How do you grip a mostly helical surface where exposed greasy side chains sit among polar and charged ones? A binder has to cover phenylalanines and aliphatic residues without stranding their polar neighbours away from water. Here the target is a DUF721 domain-containing protein from Leptospira, and the binder is an antibody Fv.

Target: MKKIEIGELFKSLEKLGFDQNEIFSTQTIKIIQRDWKEIVGDFFGDQSYPAELKENRLIVMCKHSLISQEMEFQKMAILQKLTDKKLPTTISKIVLKTGIVPNSKRTSS

Starting Fv: VH: QVQLVQSGGGVVQPRRSLRLSCAASGFTISKYSMHWVRQAPGKGLEWVAVIMYLGDQKYYADSVKGRFTVSRDNSKNTLYLQMNSLRAEDTSVYYCARLIYGVNPSGNVFPLLDTWGQGTLVTVSS VL: QPVLTQPPSASGSPGQRVTISCSGSSSKFARSYVNWYQQLPGTAPKLLIYSNSNRASGVPDRFSGSKSGTSASLAISGLQSEDEAVYYCAARDSSKTPSDVFGGGTKLTVL

This is the structural model for those sequences.
Amino acid sequence: MKKIEIGELFKSLEKLGFDQNEIFSTQTIKIIQRDWKEIVGDFFGDQSYPAELKENRLIVMCKHSLISQEMEFQKMAILQKLTDKKLPTTISKIVLKTGIVPNSKRTSS
Amino acid sequence: QVQLVQSGGGVVQPRRSLRLSCAASGFTISKYSMHWVRQAPGKGLEWVAVIMYLGDQKYYADSVKGRFTVSRDNSKNTLYLQMNSLRAEDTSVYYCARLIYGVNPSGNVFPLLDTWGQGTLVTVSS
Amino acid sequence: QPVLTQPPSASGSPGQRVTISCSGSSSKFARSYVNWYQQLPGTAPKLLIYSNSNRASGVPDRFSGSKSGTSASLAISGLQSEDEAVYYCAARDSSKTPSDVFGGGTKLTVL
Repeated sequence: MKKIEIGELFKSLEKLGFDQNEIFSTQTIKIIQRDWKEIVGDFFGDQSYPAELKENRLIVMCKHSLISQEMEFQKMAILQKLTDKKLPTTISKIVLKTGIVPNSKRTSS
Repeated sequence: QVQLVQSGGGVVQPRRSLRLSCAASGFTISKYSMHWVRQAPGKGLEWVAVIMYLGDQKYYADSVKGRFTVSRDNSKNTLYLQMNSLRAEDTSVYYCARLIYGVNPSGNVFPLLDTWGQGTLVTVSS
Repeated sequence: QPVLTQPPSASGSPGQRVTISCSGSSSKFARSYVNWYQQLPGTAPKLLIYSNSNRASGVPDRFSGSKSGTSASLAISGLQSEDEAVYYCAARDSSKTPSDVFGGGTKLTVL
């Protein structure tokens, strides 16, 4: 009775824990997106976007290759700031890609 | 208003050390990547070092790597260049400079050195 | 590392137009953006042109910049005696370090 119920409870917790891991990843990327300018500063925050989290890898889209080249020299500092935030999912690597960055307003020229 | 004021230069014998200072006013030094650029007498400009604005990440020209150290003291709003094992070829005017990122009308981004210190002469001779 | 080549000198009379060239030795230069710095005698360099063709704040419109392929150009029209300076082109070298590469400089004499 209780042994079988405990085993079924652990299976349910395992399923719930699997769902919680997906929730943790979703929460993690939302926190990073909310706080991106705090993490990388105003300039790079306007020129890039943390688009998704694949396992422990943060995929960052940059408006063009110059931004990714400049951010490459600061990856270790960015990783340290992510570690200091104690996010639900640990970030072990940043992957910089060139592509479309959402919600950017252009600076008037 | 935005200004970099340098000090700490002089004449020094080979293999000795010297520390240059670059005091910032009108901006917070920790918000910008800060560069050192030097100019040998009668010669052109040569990039020397940078301390990046995000964390204390540092990069050096091959000619000074292992001998020079860039640093900053944010409480004093001051950039430093520690120059060890000085050689005759290190004789130059040393400039500190602030990096910003400009955006052109097409939205492209590029780094530029917008503010320079007045320069500090370092002479390495026996 | 890329090498930026400038003529060592240029000259012109007041009111004339002078052009200073800057060429890069690598194919990376074709995709690079060029900045120009002015160094008046006995002073620090000052930003003049950024991103090939944009004037820095306070720079008169008689200064202009352009870039085509591996060659960049600074043009000064309506030349004045205060334009006598050394002019440096610069480009970003991001291969190993976040560094700038400078041309050798062009000493402009106003006759």

H: and L: mark the antibody's heavy and light chains, unprefixed residues belong to the target, and numbering is sequential along each chain. All structures and effects on binding described here are computed, not measured.

At the start, CDR-H2 lies against V40, F44 and the stretch from F73 to K81. CDR-H3 meets F43, F44, L66, I67 and E70, while CDR-L3 reaches E70 and F73. Each design adds mutations to the best design so far and is compared with it.

## Design 1: CDR-H2 and CDR-L1

With H:Y53->F + L:R31->S, the modelled interface improves. Removing the tyrosine hydroxyl costs a hydrogen bond to the V40 backbone, but the ring stays against F44 and Q74, and H:L54 gains contact with F44. Position L:31 has no steady contact before or after. The hydrogen bond looks dispensable here, though neither mutation can be credited alone. Both are carried forward.

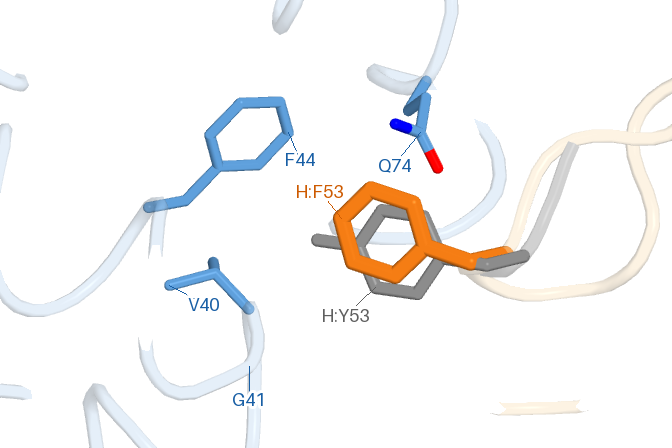
H:Y53->F near V40, F44 and Q74, with the old side chain gray, the new one orange and target residues blue. In every panel, a dashed line is a polar contact in that particular model; the text counts only contacts that most of the models share.

## Design 2: CDR-H2 and CDR-L3

The modelled interface deteriorates with H:F53->L + H:Y59->W + L:S94->P. Leucine only grazes F44 and Q74, where the ring sat snugly. H:W59 preserves the tyrosine's packing and backbone hydrogen bond at F73, while L:94 shifts from F73 to Q69. Losing the broad aromatic face at H:53 is a plausible cause, and the set is dropped.

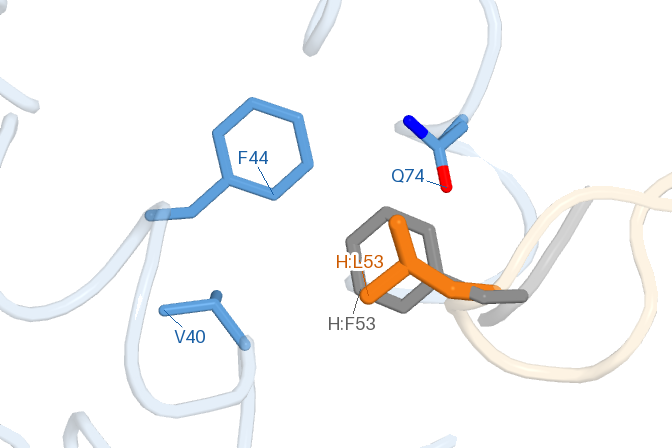
H:F53->L beside V40, F44 and Q74.

## Design 3: CDR-H3

H:Y101->L + H:G107->N makes the modelled interface deteriorate. The tyrosine does double duty, resting on F43 and E70 while hydrogen-bonding to E70. Leucine keeps only F43 and has no donor to offer a carboxylate. H:107 merely loses a faint contact with H64, so I suspect the tyrosine, although replacing a glycine can also strain a loop.

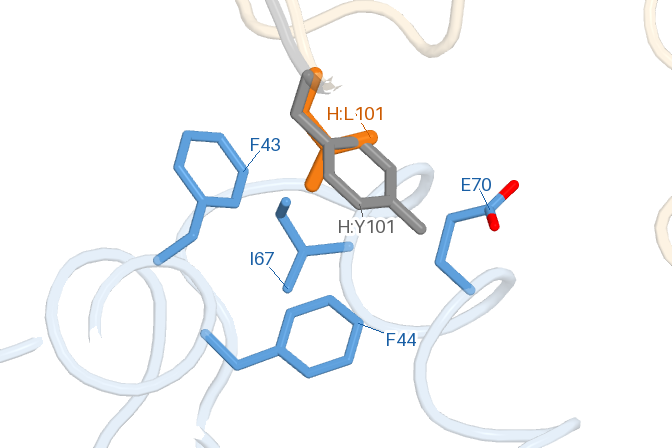
H:Y101->L among F43, F44, I67 and E70.

## Design 4: CDR-H2 and CDR-L3

For H:Q57->H + H:Y59->L + L:K96->W, the modelled interface deteriorates sharply. H:Q57 had lain along Q74, M76 and A77 and hydrogen-bonded to the backbone of F73, M76 and A77; histidine just brushes F73. Leucine at H:59 loses both the packing and the backbone bond at F73, and L:96 stays marginal. Stripping neighbouring polar anchors from the same helix probably accounts for the damage.

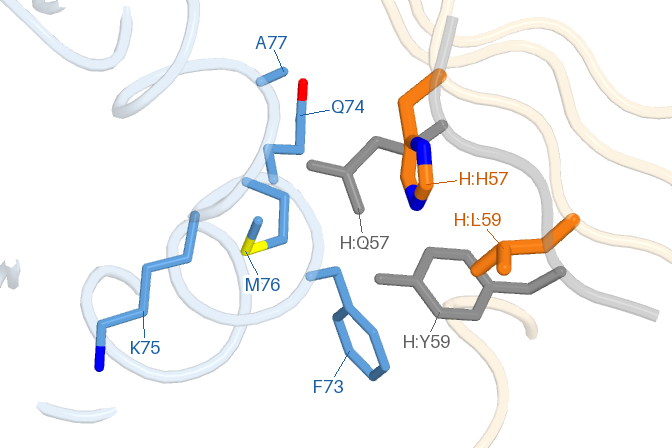
H:Q57->H + H:Y59->L along the target from F73 to A77.

## Design 5: H:111 in CDR-H3

H:P111->F on its own improves the modelled interface. Proline scarcely reaches L66 and E70, whereas phenylalanine lies against both. Nearby, H:V109 trades F43 for H64, and H:L54 loses F44. The ring may help by covering more surface, but removing proline also frees the backbone, and this comparison cannot separate the two. H:F111 is carried forward.

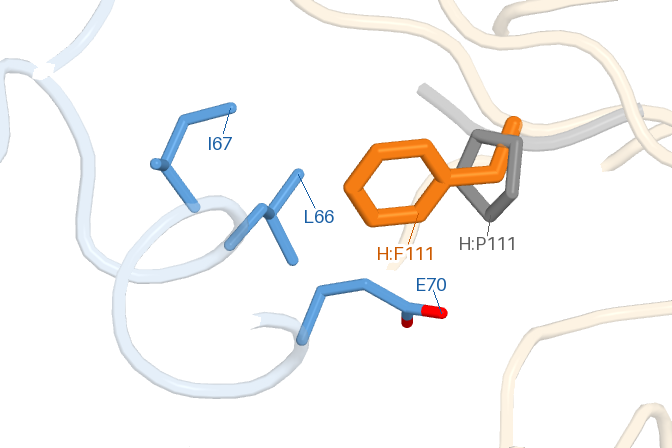
H:P111->F next to L66, I67 and E70.

## Design 6: L:92 in CDR-L3

Under L:R92->Q, the modelled interface deteriorates. Arginine forms a salt bridge with E70, while the shorter, neutral glutamine hardly reaches it. L:S94 also slips off F73. As a single mutation, this is good evidence that the model values a positive partner for the glutamate, so the arginine stays.

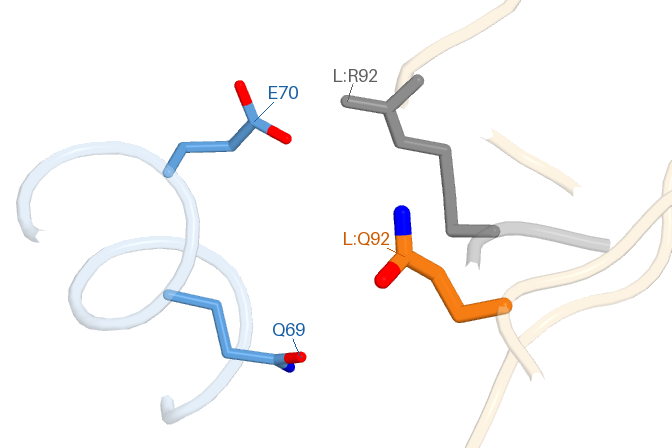
L:R92->Q facing Q69 and E70.

## Design 7: L:98 in CDR-L3

L:P98->Y brings a large deterioration in the modelled interface. Both residues sit against F73, and the surrounding changes are modest: H:M52 gains F73 and L:S94 loses it. The contacts do not explain so big a drop. Proline's compact, rigid ring may be setting the shape of the loop.

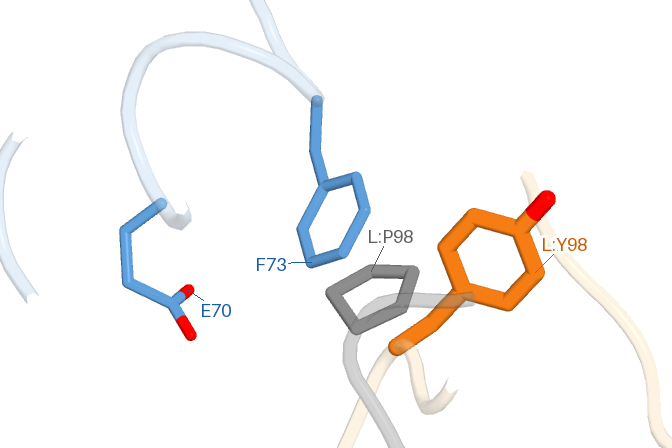
L:P98->Y beside E70 and F73.

## Design 8: CDR-H2, CDR-H3 and CDR-L1

Combining H:Q57->H + H:F111->Y + L:Y33->N, the design sees its modelled interface deteriorate. Histidine retains M76 but gives up the packing and backbone bond at A77. H:Y111 leaves L66 and only skims E70, and the small L:N33 has little of the tyrosine's contact with L66. A new hydrogen bond from L:S94 to E70 apparently cannot compensate. Every mutated site loosens, so the blame cannot be assigned.

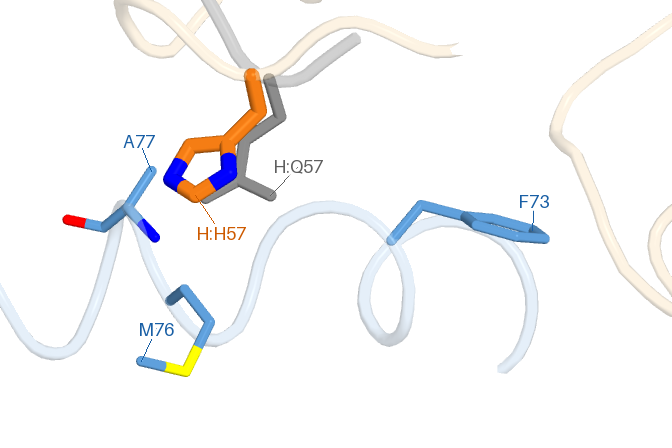
H:Q57->H near F73, M76 and A77.

## Design 9: CDR-H2 and CDR-H3

The modelled interface deteriorates after H:Y59->N + H:F111->W. Tryptophan still covers L66 and E70, but asparagine loses the tyrosine's hold on F73, presumably for lack of reach. Other contacts reshuffle: H:V109 moves from H64 to F43, H:V103 leaves F43, and L:K28 hydrogen-bonds to Q69. H:59 is the clearer suspect, though the bulkier ring may contribute.

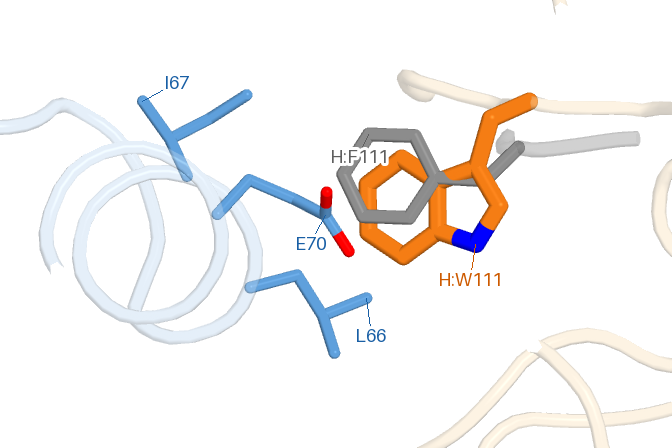
H:F111->W with L66, I67 and E70.

## Design 10: CDR-H3 and CDR-L3

With H:G107->L + L:P98->N, the modelled interface deteriorates badly. H:107 remains at the fringe of H64. Asparagine keeps F73 and even adds a hydrogen bond to E70, yet H:L54 loses I78, H:Q57 its bond to A77, and L:S94 its contact with F73. Such scattered losses suggest a shifted fit, which either mutation could cause by altering a loop.

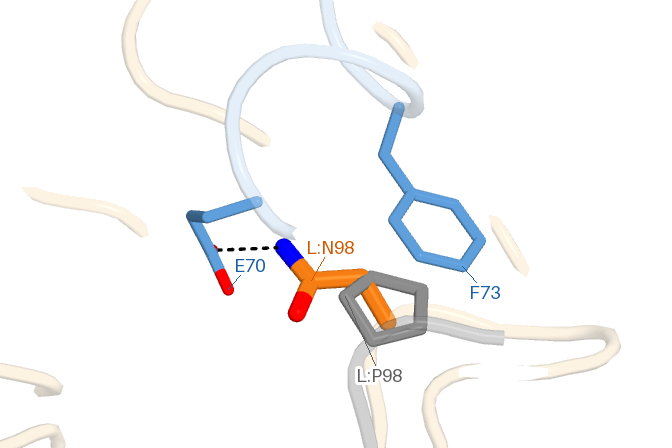
L:P98->N next to E70 and F73.

## Design 11: H:111 in CDR-H3

H:F111->Q leaves the modelled interface essentially unchanged. Glutamine makes only a glancing contact with L66, in place of the ring's packing on L66 and E70. That argues against aromatic packing as the whole story of design 5; being rid of proline may matter more. With no gain, H:F111 stays.

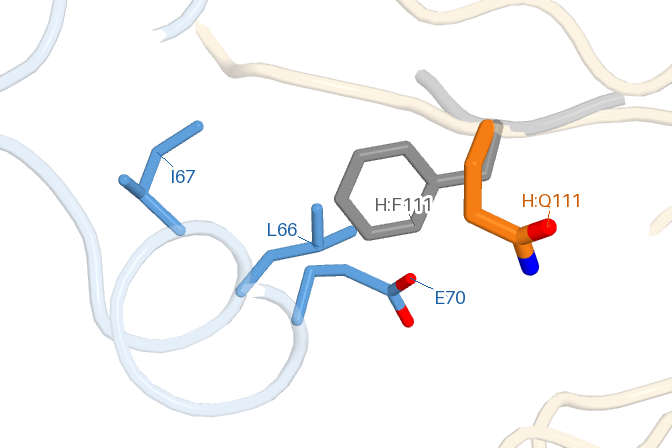
H:F111->Q near L66, I67 and E70.

## Design 12: H:103 in CDR-H3

The modelled interface holds steady with H:V103->I. Isoleucine keeps valine's contact with F43 and extends to Q47. An extra methyl group against a polar side chain probably offers little hydrophobic benefit, and valine is retained.

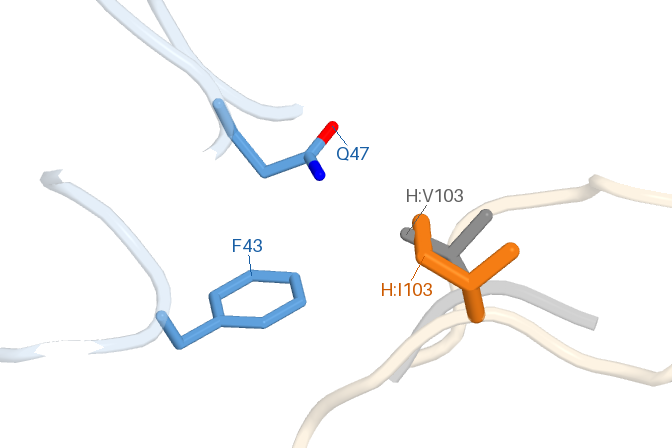
H:V103->I beside F43 and Q47.

## Design 13: CDR-H3 and CDR-L3

A steep deterioration of the modelled interface follows H:G102->F + L:P98->R. The new phenylalanine engages F43 no better than glycine did. Arginine lies against F73 without forming a salt bridge to E70, and L:S94 loses F73. These contacts explain little, but aromatic, polar and charged replacements for L:P98 have now all accompanied large losses, which fits a structural role for proline.

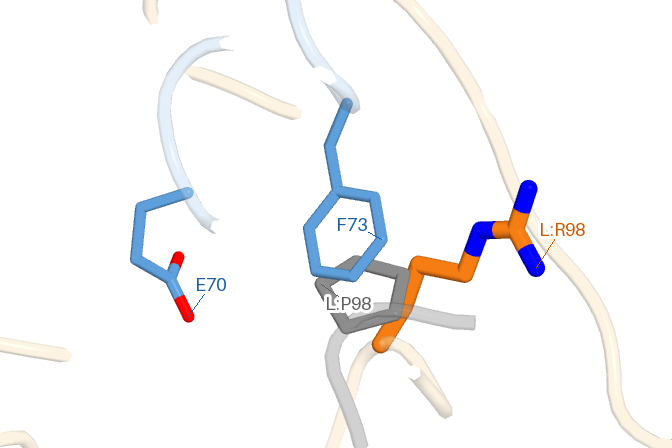
L:P98->R with E70 and F73.

## Design 14: CDR-H2 and CDR-L1

On making H:F53->Y + L:K28->N + L:A30->G, the modelled interface improves. The restored tyrosine regains its hydrogen bond to the V40 backbone and packs against V40 as well as F44 and Q74. H:M52 picks up E70, while H:Q57 loses its bond to A77. Neither light-chain position has steady contact before or after.

The hydroxyl is a tempting explanation, but design 1 improved while removing it. Both steps also change CDR-L1, so indirect effects from that loop are possible, and tyrosine versus phenylalanine remains unsettled. All three mutations are carried forward.

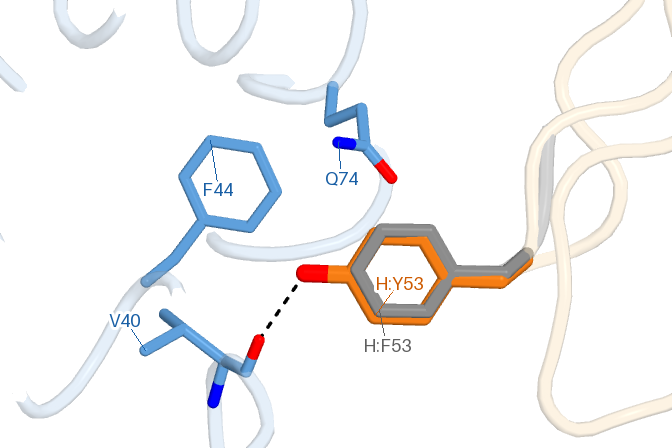
H:F53->Y among V40, F44 and Q74.

## Design 15: L:97 in CDR-L3

L:T97->S makes no appreciable difference to the modelled interface. Either side chain only brushes F73, so there is probably little to lose with the methyl group. H:V103 gains contact with Q47, again without evident benefit. Threonine stays.

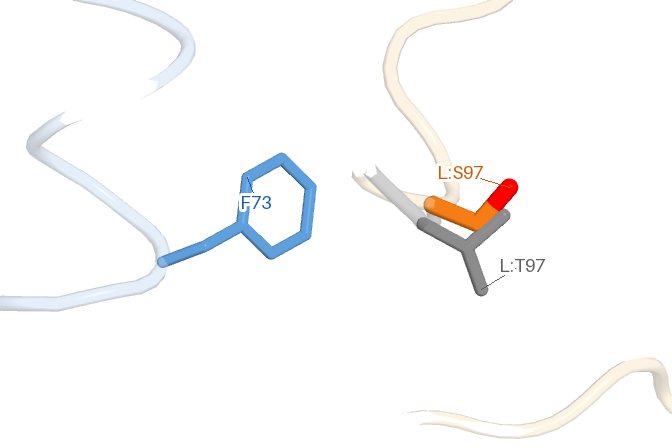
L:T97->S near F73.

## Design 16: CDR-H2, CDR-H3 and CDR-L1

H:L54->G + H:G102->A + L:Y33->A causes the modelled interface to deteriorate greatly. Leucine had nestled among V40, Q74, A77, I78 and K81, and glycine leaves only a trace of contact with K81. Alanine at L:33 abandons L66, while H:102 stays peripheral to F43. H:M52 also loses E70, and H:V109 loses L66. Uncovering hydrophobic surface on both sides of the site is the likely cost.

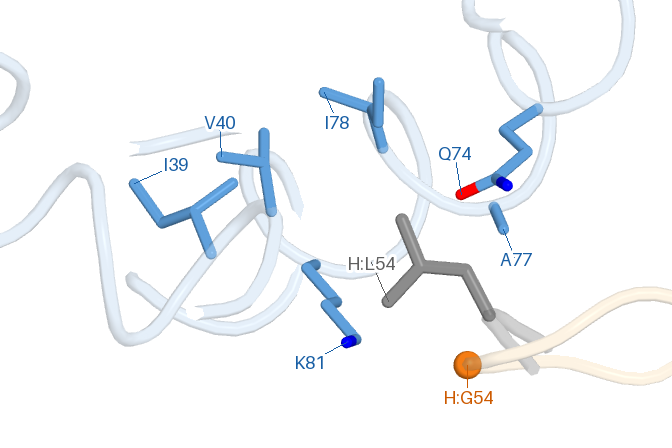
H:L54->G amid V40, Q74, A77, I78 and K81.

## Design 17: CDR-H2 and CDR-L3

With H:L54->R + L:S94->T + L:P98->K, the modelled interface deteriorates severely. The complex cannot be placed reliably, so there are no new contacts to interpret. The old ones were H:L54 in its largely nonpolar niche, L:S94 on Q69 and L:P98 on F73. Arginine would bring positive charge into that niche beside K81, and the proline is lost again; either could be disruptive.

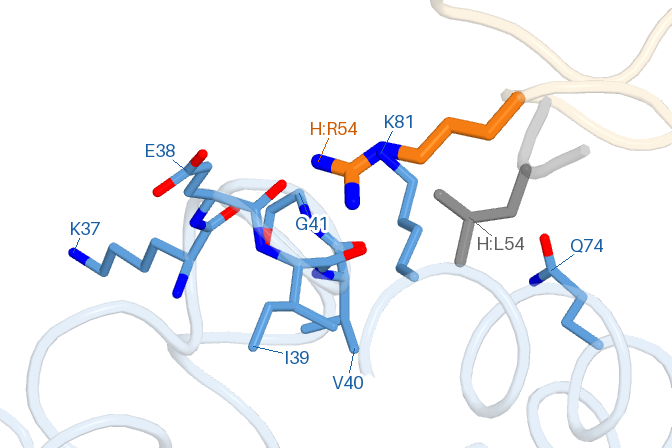
H:L54->R laid onto the earlier design's pose, near V40, Q74 and K81.

## The resulting Fv

Design 14 is the best overall, with a confidently modelled interface that is greatly improved over the start. Since H:53 returns to tyrosine, the net mutations are H:P111->F + L:K28->N + L:A30->G + L:R31->S.

Final Fv: VH: QVQLVQSGGGVVQPRRSLRLSCAASGFTISKYSMHWVRQAPGKGLEWVAVIMYLGDQKYYADSVKGRFTVSRDNSKNTLYLQMNSLRAEDTSVYYCARLIYGVNPSGNVFFLLDTWGQGTLVTVSS VL: QPVLTQPPSASGSPGQRVTISCSGSSSNFGSSYVNWYQQLPGTAPKLLIYSNSNRASGVPDRFSGSKSGTSASLAISGLQSEDEAVYYCAARDSSKTPSDVFGGGTKLTVL

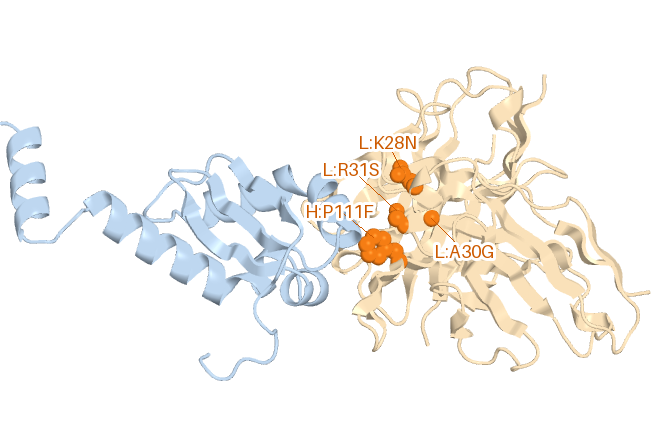
The whole final complex, with the target pale blue, the binder pale orange and side chains that differ from the start as orange spheres.

## What this target wants

The predictions favor hydrophobic cover with well-placed polar partners. Around V40, F44 and I78, that means an aromatic ring at H:53 and a nonpolar side chain such as leucine at H:54. Along F73 to A77, they favor H:Q57 and a large aromatic at H:59 that can hydrogen-bond to the backbone. E70 is served by the charge of L:R92 and the hydroxyl of H:Y101, whose ring also covers F43 and F44. H:V109, L:Y33 and H:F111 cover the L66 region, though glutamine does about as well at H:111.

The clearest things to avoid in these models are replacing L:P98, neutralizing L:R92 and returning to proline at H:111. Shrinking the other anchors or putting charge at H:54 also looks unfavorable, with the caveat that this evidence comes from combined mutations. Conservative swaps at H:103 and L:97 are predicted to change little, and an added contact is not, by itself, a sign of a better design.